The target is the Retrotransposon Copia-like N-terminal domain-containing protein from Daphnia.

Target sequence: MNSAHKDVSHIAKYDGANFSLWKLGLFVLLEQNDLIDVTTGVFTLPEQAGEEIDEDIEDGIEDWRRKDVRARGFILSTTELSQQRLLISCTTAHQMWRTLSAQHLEHAADNRLDVQARFYSY

Starting nanobody, numbered sequentially along the chain: QVQLVESGGGLVQAGGSLRLSCAASGFTFSLSIFWWYRQAPGKEREWVAAISALKGTTWYADSVKGRFTISRDNAKNTVYLQMNSLKPEDTAVYYCNVLPLISDDGDDHYWGQGTQVTVSA

Predicted structure:
């Protein structure tokens, strides 16, 4: 209950209505901790090829796991409980990020006609 | 409004080099994460390189690592992709993509129109 991480105490928690402010704070935190790659999906879980253990692959798996756990922790600790319910079935930080981002885009779609007009006026 | 305009594509022989540019406007460039993607005919779009907003940390797909370099110039609001040792397999339309960390209109990734790169055998 009291285990909020000190380095996340300044970040406005995501409550479903403050996506843009939360996103900025989250991504600054993720970059400071070298977690952009796992969170955005650039760094994916390595797979062993064949039956033999490749030590470079195993090192990559452990590195990925360590970063993924940390990134999931930051997402959860910066998210209000109402939004954490959306993340129950997620198993990776990338999936958590995609889930919250997609939910936000669904809400933004209520203004689709106006957004579509501005988009085509490029 | 967010705009990304790619340029620098063209026809080049295998082993050659090209430098792509992505001129950006309509958002806070320095607080934005950028990607280069590419799409060959009949294939799905794939990411190629990425660069972070604050530290400028870079990432590369395995297929281009050691040959391509992403960079950014915050003073010119431009992202670059230096492509060396080009192979016919690099033939594709190359797209710049941005995730602005500050956005007035939403939080979507934004795409440029693309620039064609053709590598002849």
């Amino acid at each position: 209950m009291n285990s909020a991480h000190k380095d996340v105490s300044h970040i406005a928690k995501y409550d479903g209505a403050n996506f843009s402010l939360w996103k900025l704070g989250l991504f600054v935190l993720l970059e400071q901790n070298d977690l952009i790659d796992v969170t955005t999906g650039v760094f994916t879980l390595p797979e062993q090829a064949g039956e033999e253990i490749d030590e470079d692959i195993e090192d990559g798996i452990e590195d990925w796991r360590r970063k993924d756990v940390r990134a999931r922790g930051f997402i959860l600790s910066t998210t209000e409980l109402s939004q954490q319910r959306l993340l129950i079935s997620c198993t990776t930080a990338h999936q958590m990020w995609r889930t919250l981002s997609a939910q936000h885009l669904e809400h933004a779609a209520d203004n689709r006609l106006d957004v579509q007009a501005r988009f085509y006026s490029y | 409004q967010v705009q990304l305009v790619e340029s620098g594509g063209g026809l080049v022989q295998a082993g050659g080099s090209l430098r792509l540019s992505c001129a950006a406007s309509g958002f806070t460039f320095s607080l934005s994460i950028f990607w280069w993607y590419r799409q060959a005919p009949g294939k799905e779009r794939e990411w190629v390189a990425a660069i972070s907003a604050l530290k400028g940390t870079t990432w590369y797909a395995d297929s281009v690592k050691g040959r391509f370099t992403i960079s950014r110039d915050n003073a010119k609001n431009t992202v670059y992709l230096q492509m060396n040792s080009l192979k016919p397999e690099d033939t594709a339309v190359y797209y710049c993509n941005v995730l602005p960390l500050i956005s007035d209109d939403g939080d979507d990734h934004y795409w440029g129109q693309g620039t064609q790169v053709t590598v002849s055998a």

The structures and effects on binding described here are inferred by computation, and none has been observed experimentally.

## Round 1: S52K

With S52K in CDR2, the nanobody is predicted to bind far worse than the starting design, which remains the incumbent. Ser52 lies against the target's helical Glu31 and hydrogen-bonds to it. Lysine might seem a natural partner for glutamate, but the variant cannot be placed reliably on the target. A long side chain probably does not fit where the small hydroxyl sits.

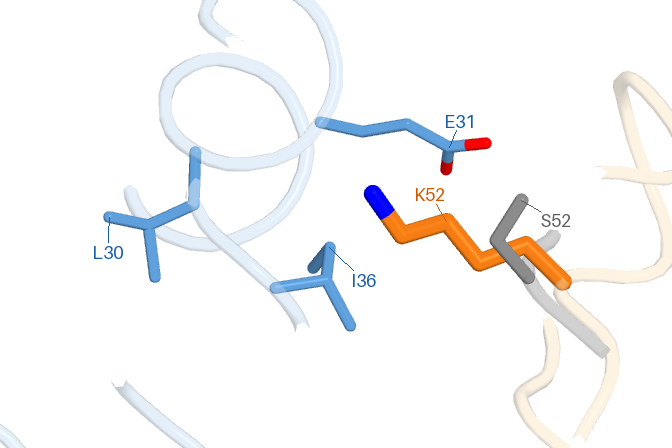
S52K is overlaid on the incumbent's pose, with the old side chain in gray, the new one in orange and target Leu30, Glu31 and Ile36 in blue. Dashes in these pictures mark polar contacts in a single prediction; the text follows the consensus of the predictions, so the two can differ.

## Round 2: W59F/D108W

The pair W59F/D108W is inferior by the score. In CDR2, Trp59 rests on target Ile36, Asp37 and Val42 and hydrogen-bonds to Asp37, while Asp108 in CDR3 lies against target Leu105. Phenylalanine offers a smaller ring with no hydrogen-bond donor, and tryptophan replaces a charge with bulk. Either could be responsible, and the variant's binding geometry is uncertain.

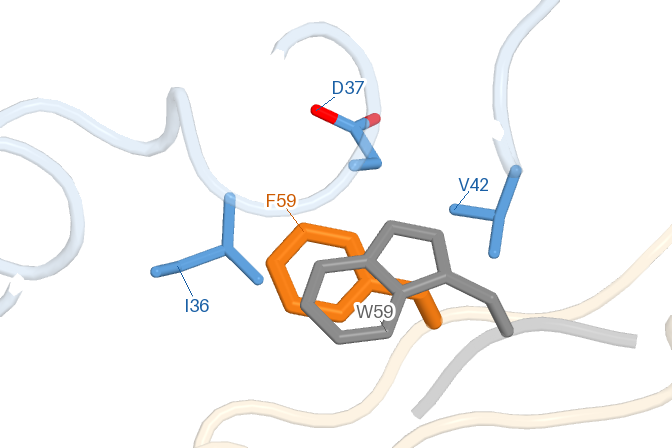
W59F is shown with target Ile36, Asp37 and Val42.

## Round 3: W59I/D107S

Predicted binding is far worse with W59I/D107S, and no dependable complex emerges. Isoleucine has neither the broad face of Trp59 nor its ring NH to offer target Asp37. Since Asp107 in CDR3 has no stable target contact to lose, the tryptophan is the likelier loss, although the changes are not tested separately.

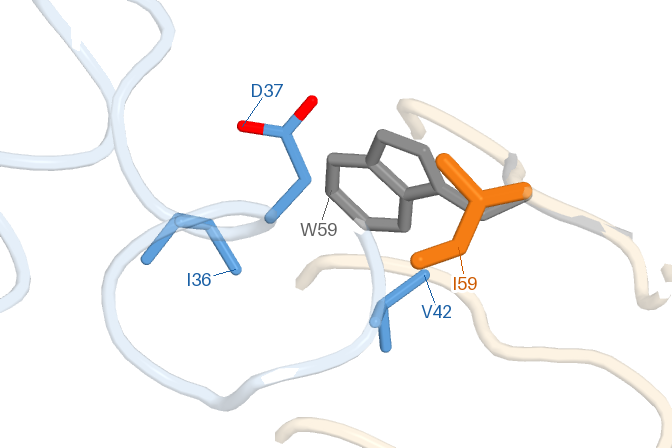
W59I is overlaid on the incumbent's pose beside target Ile36, Asp37 and Val42.

## Round 4: A53N/P100E

A53N/P100E is far inferior by the score. Both original residues hydrogen-bond through their backbones, Ala53 in CDR2 to target Glu31 and Pro100 in CDR3 to target Lys23. Such bonds depend on loop shape, which the new polar side chains may disturb, but the model is too uncertain to show this.

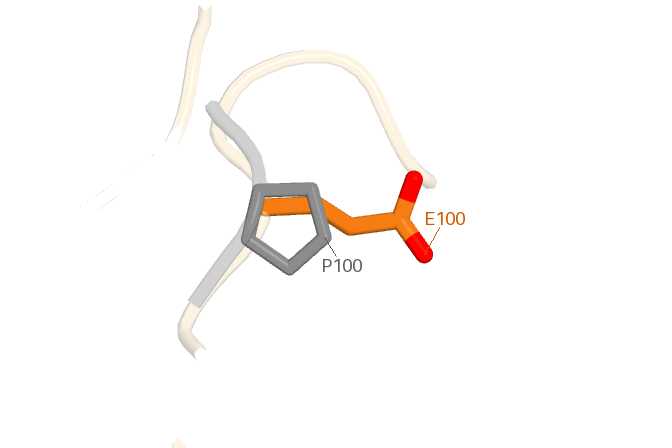
P100E is shown with no target residue near enough to draw.

## Round 5: S32G/I102F/D107G

The triple change S32G/I102F/D107G is predicted to bind far worse. Of the three original residues, only Ile102 in CDR3 has a steady partner, target Leu24, and the variant has no well-defined placement. An aromatic ring may fit poorly there, or glycine at position 32 may loosen CDR1.

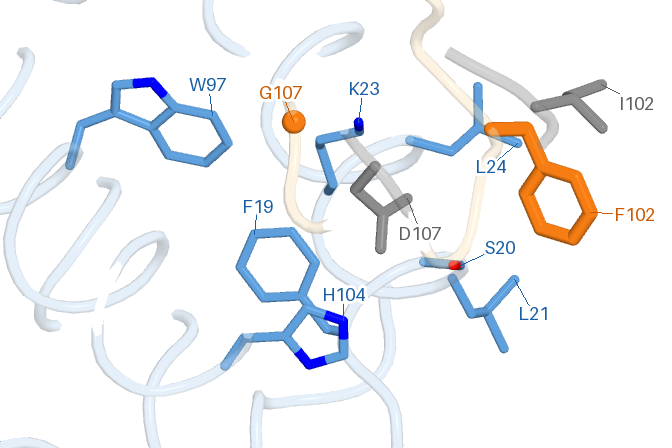
D107G and I102F appear among target residues including Phe19, Lys23, Leu24 and His104.

## Round 6: A53D

On its own, A53D proves far inferior by the score. The backbone bond from Ala53 places this position next to target Glu31, so aspartate would bring two negative charges close together. Repulsion is a reasonable inference, though there is no trustworthy structure of the variant to confirm it.

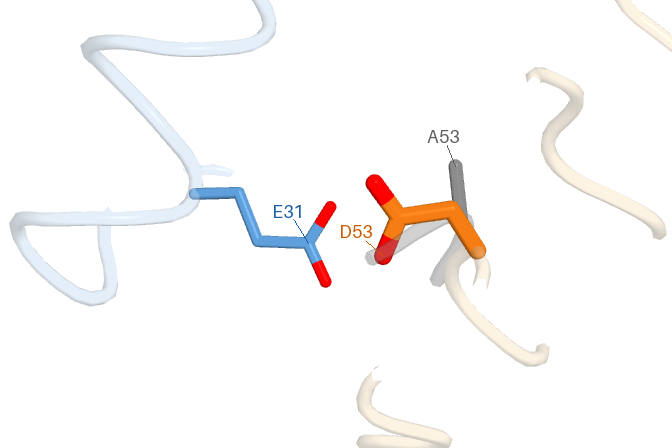
A53D is overlaid on the incumbent's pose next to target Glu31.

## Round 7: I102L/D107G

I102L/D107G is predicted to bind better and becomes the incumbent. Leu102 gives up the contact that isoleucine makes with target Leu24, but Gly107 forms a backbone hydrogen bond to target Lys23, where aspartate has no steady partner. Elsewhere in CDR3, Leu99 now meets target Trp97, and the Gly106 backbone bonds to target His104.

Glycine's flexibility may let the loop settle against the target's helices. The same glycine is present in round 5, however, so any benefit seems to depend on the accompanying changes.

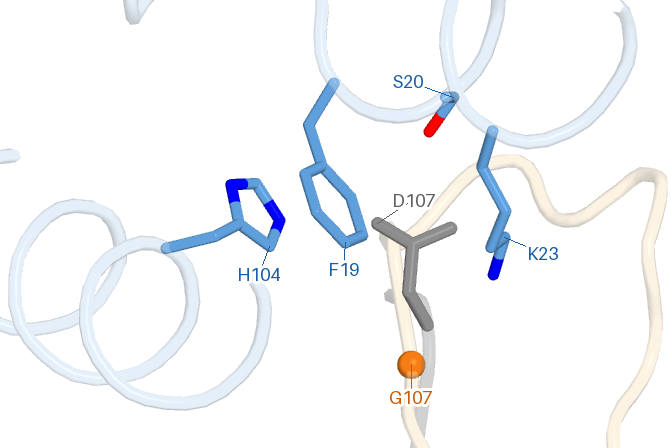
D107G is shown with target Phe19, Ser20, Lys23 and His104.

## Round 8: W35F

W35F in CDR1 is superior by the score and is carried forward. Trp35 contacts target Thr40, whereas Phe35 contacts both Thr40 and the nearby loop residue Val42. The smaller ring appears to seat more snugly on this patch, showing how fit can matter more than sheer hydrophobic area.

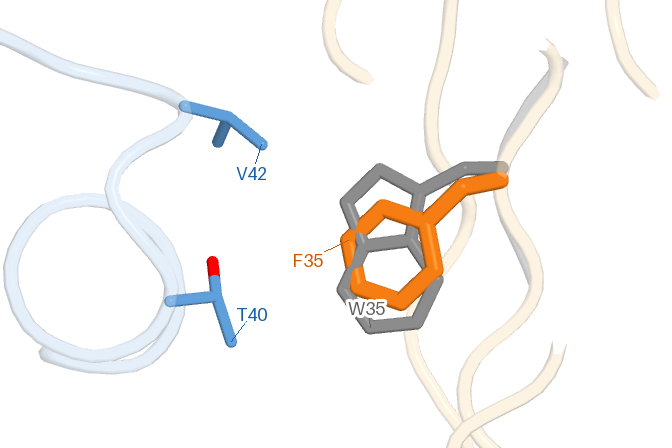
W35F is shown beside target Thr40 and Val42.

## Round 9: L101T

The L101T variant is predicted to bind far worse than the incumbent. Leu101 in CDR3 presses against target Phe27, an aromatic side chain also contacted by the binder's Ile33 and Leu99. Shorter and more polar, threonine probably leaves this hydrophobic cluster incomplete, and the variant finds no convincing position on the target.

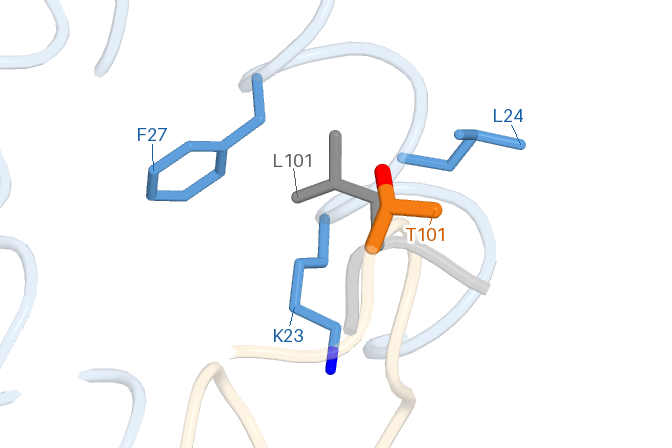
L101T is overlaid on the incumbent's pose with target Lys23, Leu24 and Phe27.

## Round 10: A53P

A53P is about level by the score, so the incumbent keeps alanine. Proline has no backbone NH, and the hydrogen bond from Ala53 to target Glu31 gives way to simple packing against that residue. One contact may offset the other. Taken with round 6, this suggests that a compact nonpolar residue suits the site better than an acidic one.

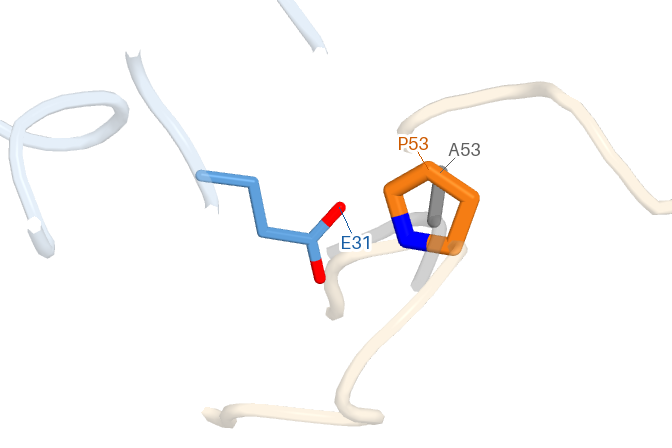
A53P is shown next to target Glu31.

## Round 11: P100L/G107D/H109E

Together, P100L/G107D/H109E give better predicted binding, and all three enter the incumbent. His109 has no steady partner, but Glu109 forms a salt bridge with target Arg98. Leu100 preserves proline's backbone bond to target Lys23. Gly107, which by now only grazes target Phe19 and Lys23, reverts to an aspartate that brushes target Leu105.

The binder's unchanged Asp108 also gains packing and a salt bridge with target Lys23. Matching two acids to two basic target residues plausibly explains the gain, though no single change can be credited.

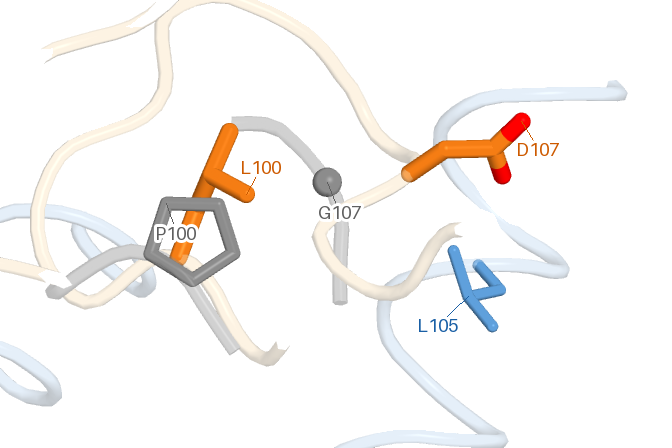
G107D and P100L are shown with target Leu105.

## Round 12: L101I/G106A

By the score, L101I/G106A is far inferior. Ile101 retains target Phe27 and adds Leu24, while Ala106 exchanges glycine's glancing contacts with target His104, Leu105 and Arg112 for packing on target Ala108. Meanwhile, the binder's Ser103 loses its hydrogen bond to target Lys23, and its Asp108 no longer packs against that lysine. The new local contacts may come at the expense of the loop's wider fit.

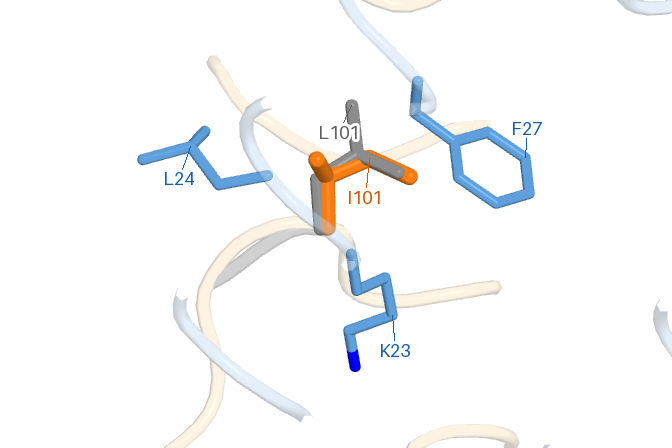
L101I is shown with target Lys23, Leu24 and Phe27.

## Round 13: K55N/L100W/D107Y

The design carrying K55N/L100W/D107Y is predicted to bind far worse, and its placement is unresolved. Lys55 in CDR2 lies along target Glu31, bonds to it through the backbone and forms a salt bridge with target Asp34. Neutral asparagine cannot supply that bridge. Two large aromatics may also distort CDR3, where Leu100 bonds to target Lys23 and Asp107 skims target Leu105.

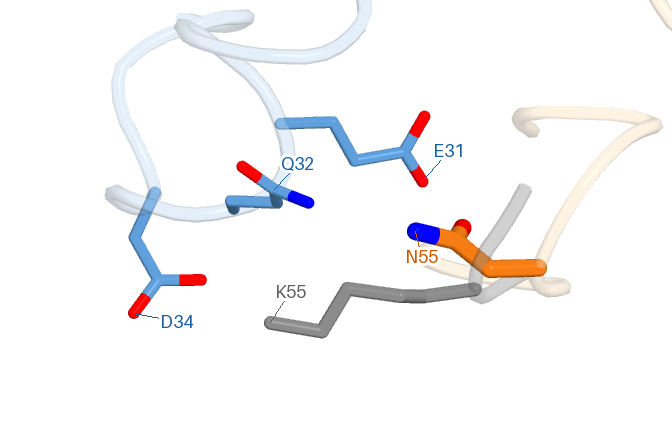
K55N is overlaid on the incumbent's pose near target Glu31, Gln32 and Asp34.

## Round 14: S52L/G106A

S52L/G106A comes out far inferior by the score, with no reliable model of the complex. Leucine removes the Ser52 hydroxyl that bonds to target Glu31 and adds bulk. Alanine may restrict the CDR3 backbone where Gly106 passes target His104, Leu105 and Arg112. The two effects cannot be separated here.

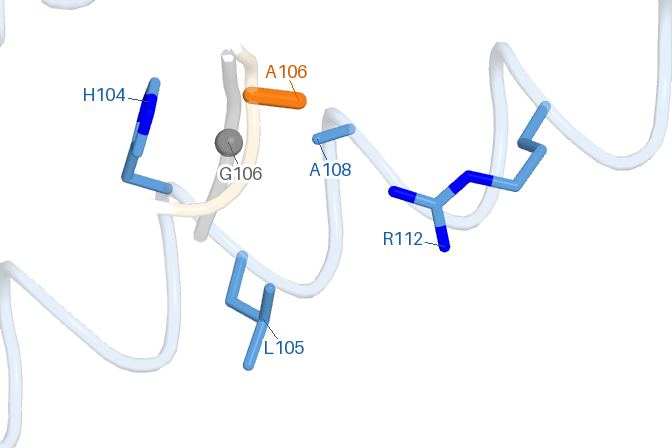
G106A is shown with target His104, Leu105, Ala108 and Arg112.

## Round 15: K55R/D108Q

Far worse binding is predicted for K55R/D108Q. Arginine keeps the charge that Lys55 presents to target Asp34, but in a broader, flatter group. Glutamine removes the charge that pairs Asp108 with target Lys23. Losing that salt bridge is a plausible cause, although without a credible bound structure a poor arginine fit remains possible too.

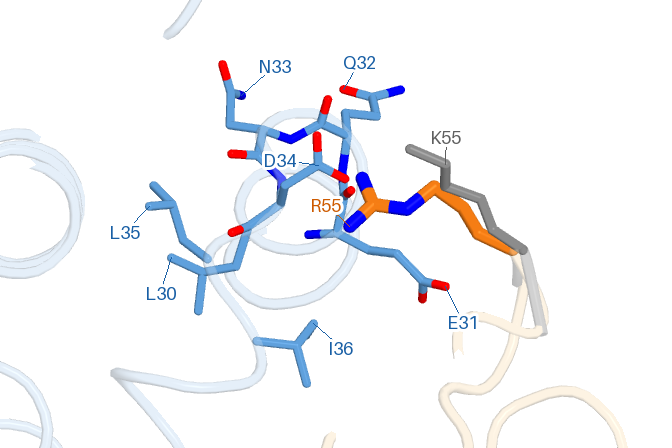
K55R is overlaid on the incumbent's pose beside the target stretch from Leu30 to Ile36.

## Round 16: F35L/A50I/L100Q

The combination F35L/A50I/L100Q is far inferior by the score. Leu35 loses the ring's hold on target Thr40 and Val42. In CDR2, Ala50 only brushes Val42, and the larger Ile50 still makes just faint contacts with target Ile36, Thr40 and Val42. Gln100 keeps the backbone bond to target Lys23.

The nanobody also shifts, separating its Trp59 from target Val42 and Leu99 from target Trp97, and breaking the bond from Ser103 to target Lys23. New packing of Ser52 on target Glu31 and a backbone bond from Asp104 to target His104 apparently do not compensate.

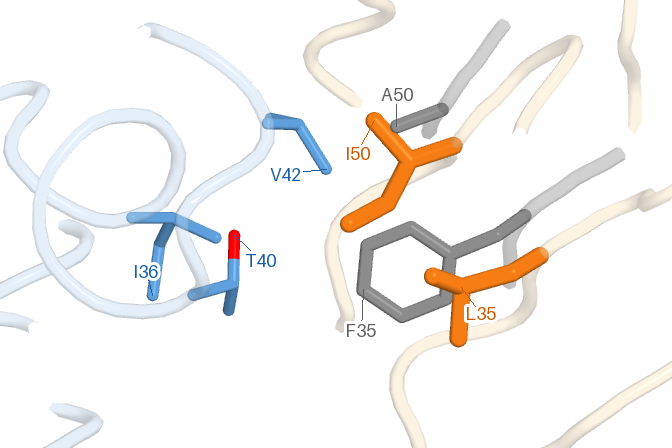
F35L and A50I are shown with target Ile36, Thr40 and Val42.

## Round 17: S52H/L99M

With S52H/L99M, the nanobody is predicted to bind far worse and has no clear binding geometry. Histidine may crowd target Glu31, the hydrogen-bond partner of Ser52, consistent with the other large replacements there. Flexible methionine may also fit target Phe27 and Trp97 less well than Leu99 does.

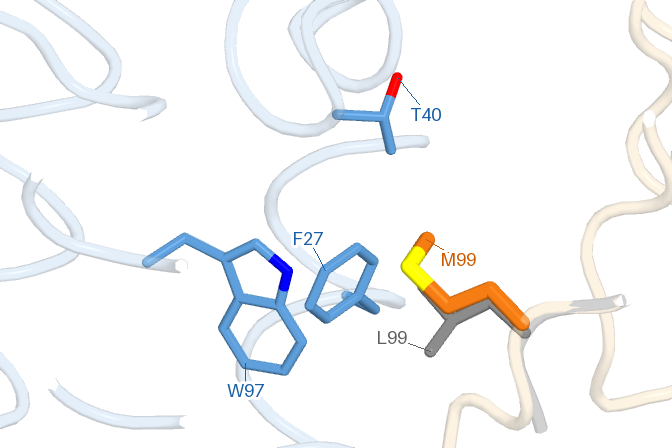
L99M is overlaid on the incumbent's pose with target Phe27, Thr40 and Trp97.

## What the target asks of a binder

The best design is the incumbent from round 11. It differs from the start by W35F/P100L/I102L/H109E and is predicted to bind far better, with a confidently modelled interface.

Final sequence: QVQLVESGGGLVQAGGSLRLSCAASGFTFSLSIFFWYRQAPGKEREWVAAISALKGTTWYADSVKGRFTISRDNAKNTVYLQMNSLKPEDTAVYYCNVLLLLSDDGDDEYWGQGTQVTVSA

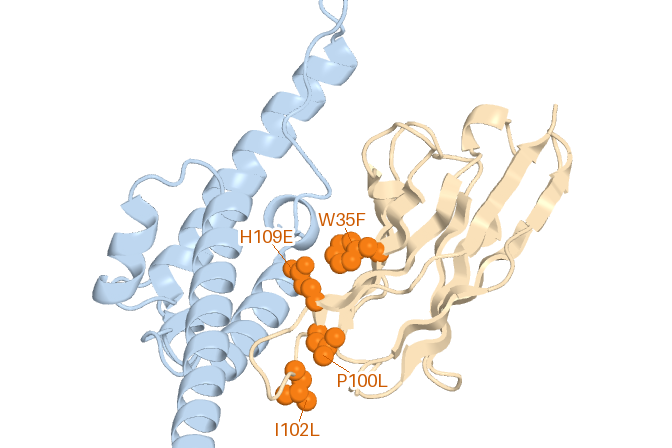
The final complex shows the target in pale blue and the binder in pale orange, with side chains that differ from the start as orange spheres.

The predictions favor a hydrophobic center, with the binder's Ile33, Leu99 and Leu101 around target Phe27, and Leu99 also reaching target Trp97. Beside it, the binder's aromatic Phe35, Trp59 and framework Trp47 gather on target Val42. Phenylalanine is preferred to tryptophan at position 35, while Trp59 adds a hydrogen bond to target Asp37.

Around this center, they favor complementary polar groups. In CDR2, small Ser52 and the backbones of Leu54 and Lys55 bond to target Glu31, and positive Lys55 pairs with target Asp34. In CDR3, acidic Asp108 and Glu109 pair with target Lys23 and Arg98, while Ser103 and the backbone at position 100 also engage that lysine.

The clearest things to avoid in the binder, each tested alone, are lysine at 52, aspartate at 53 and threonine at 101. Combined changes argue more tentatively against other bulky residues at 52, losing the ring at 35, and replacing Lys55, Trp59, Gly106 or Asp108.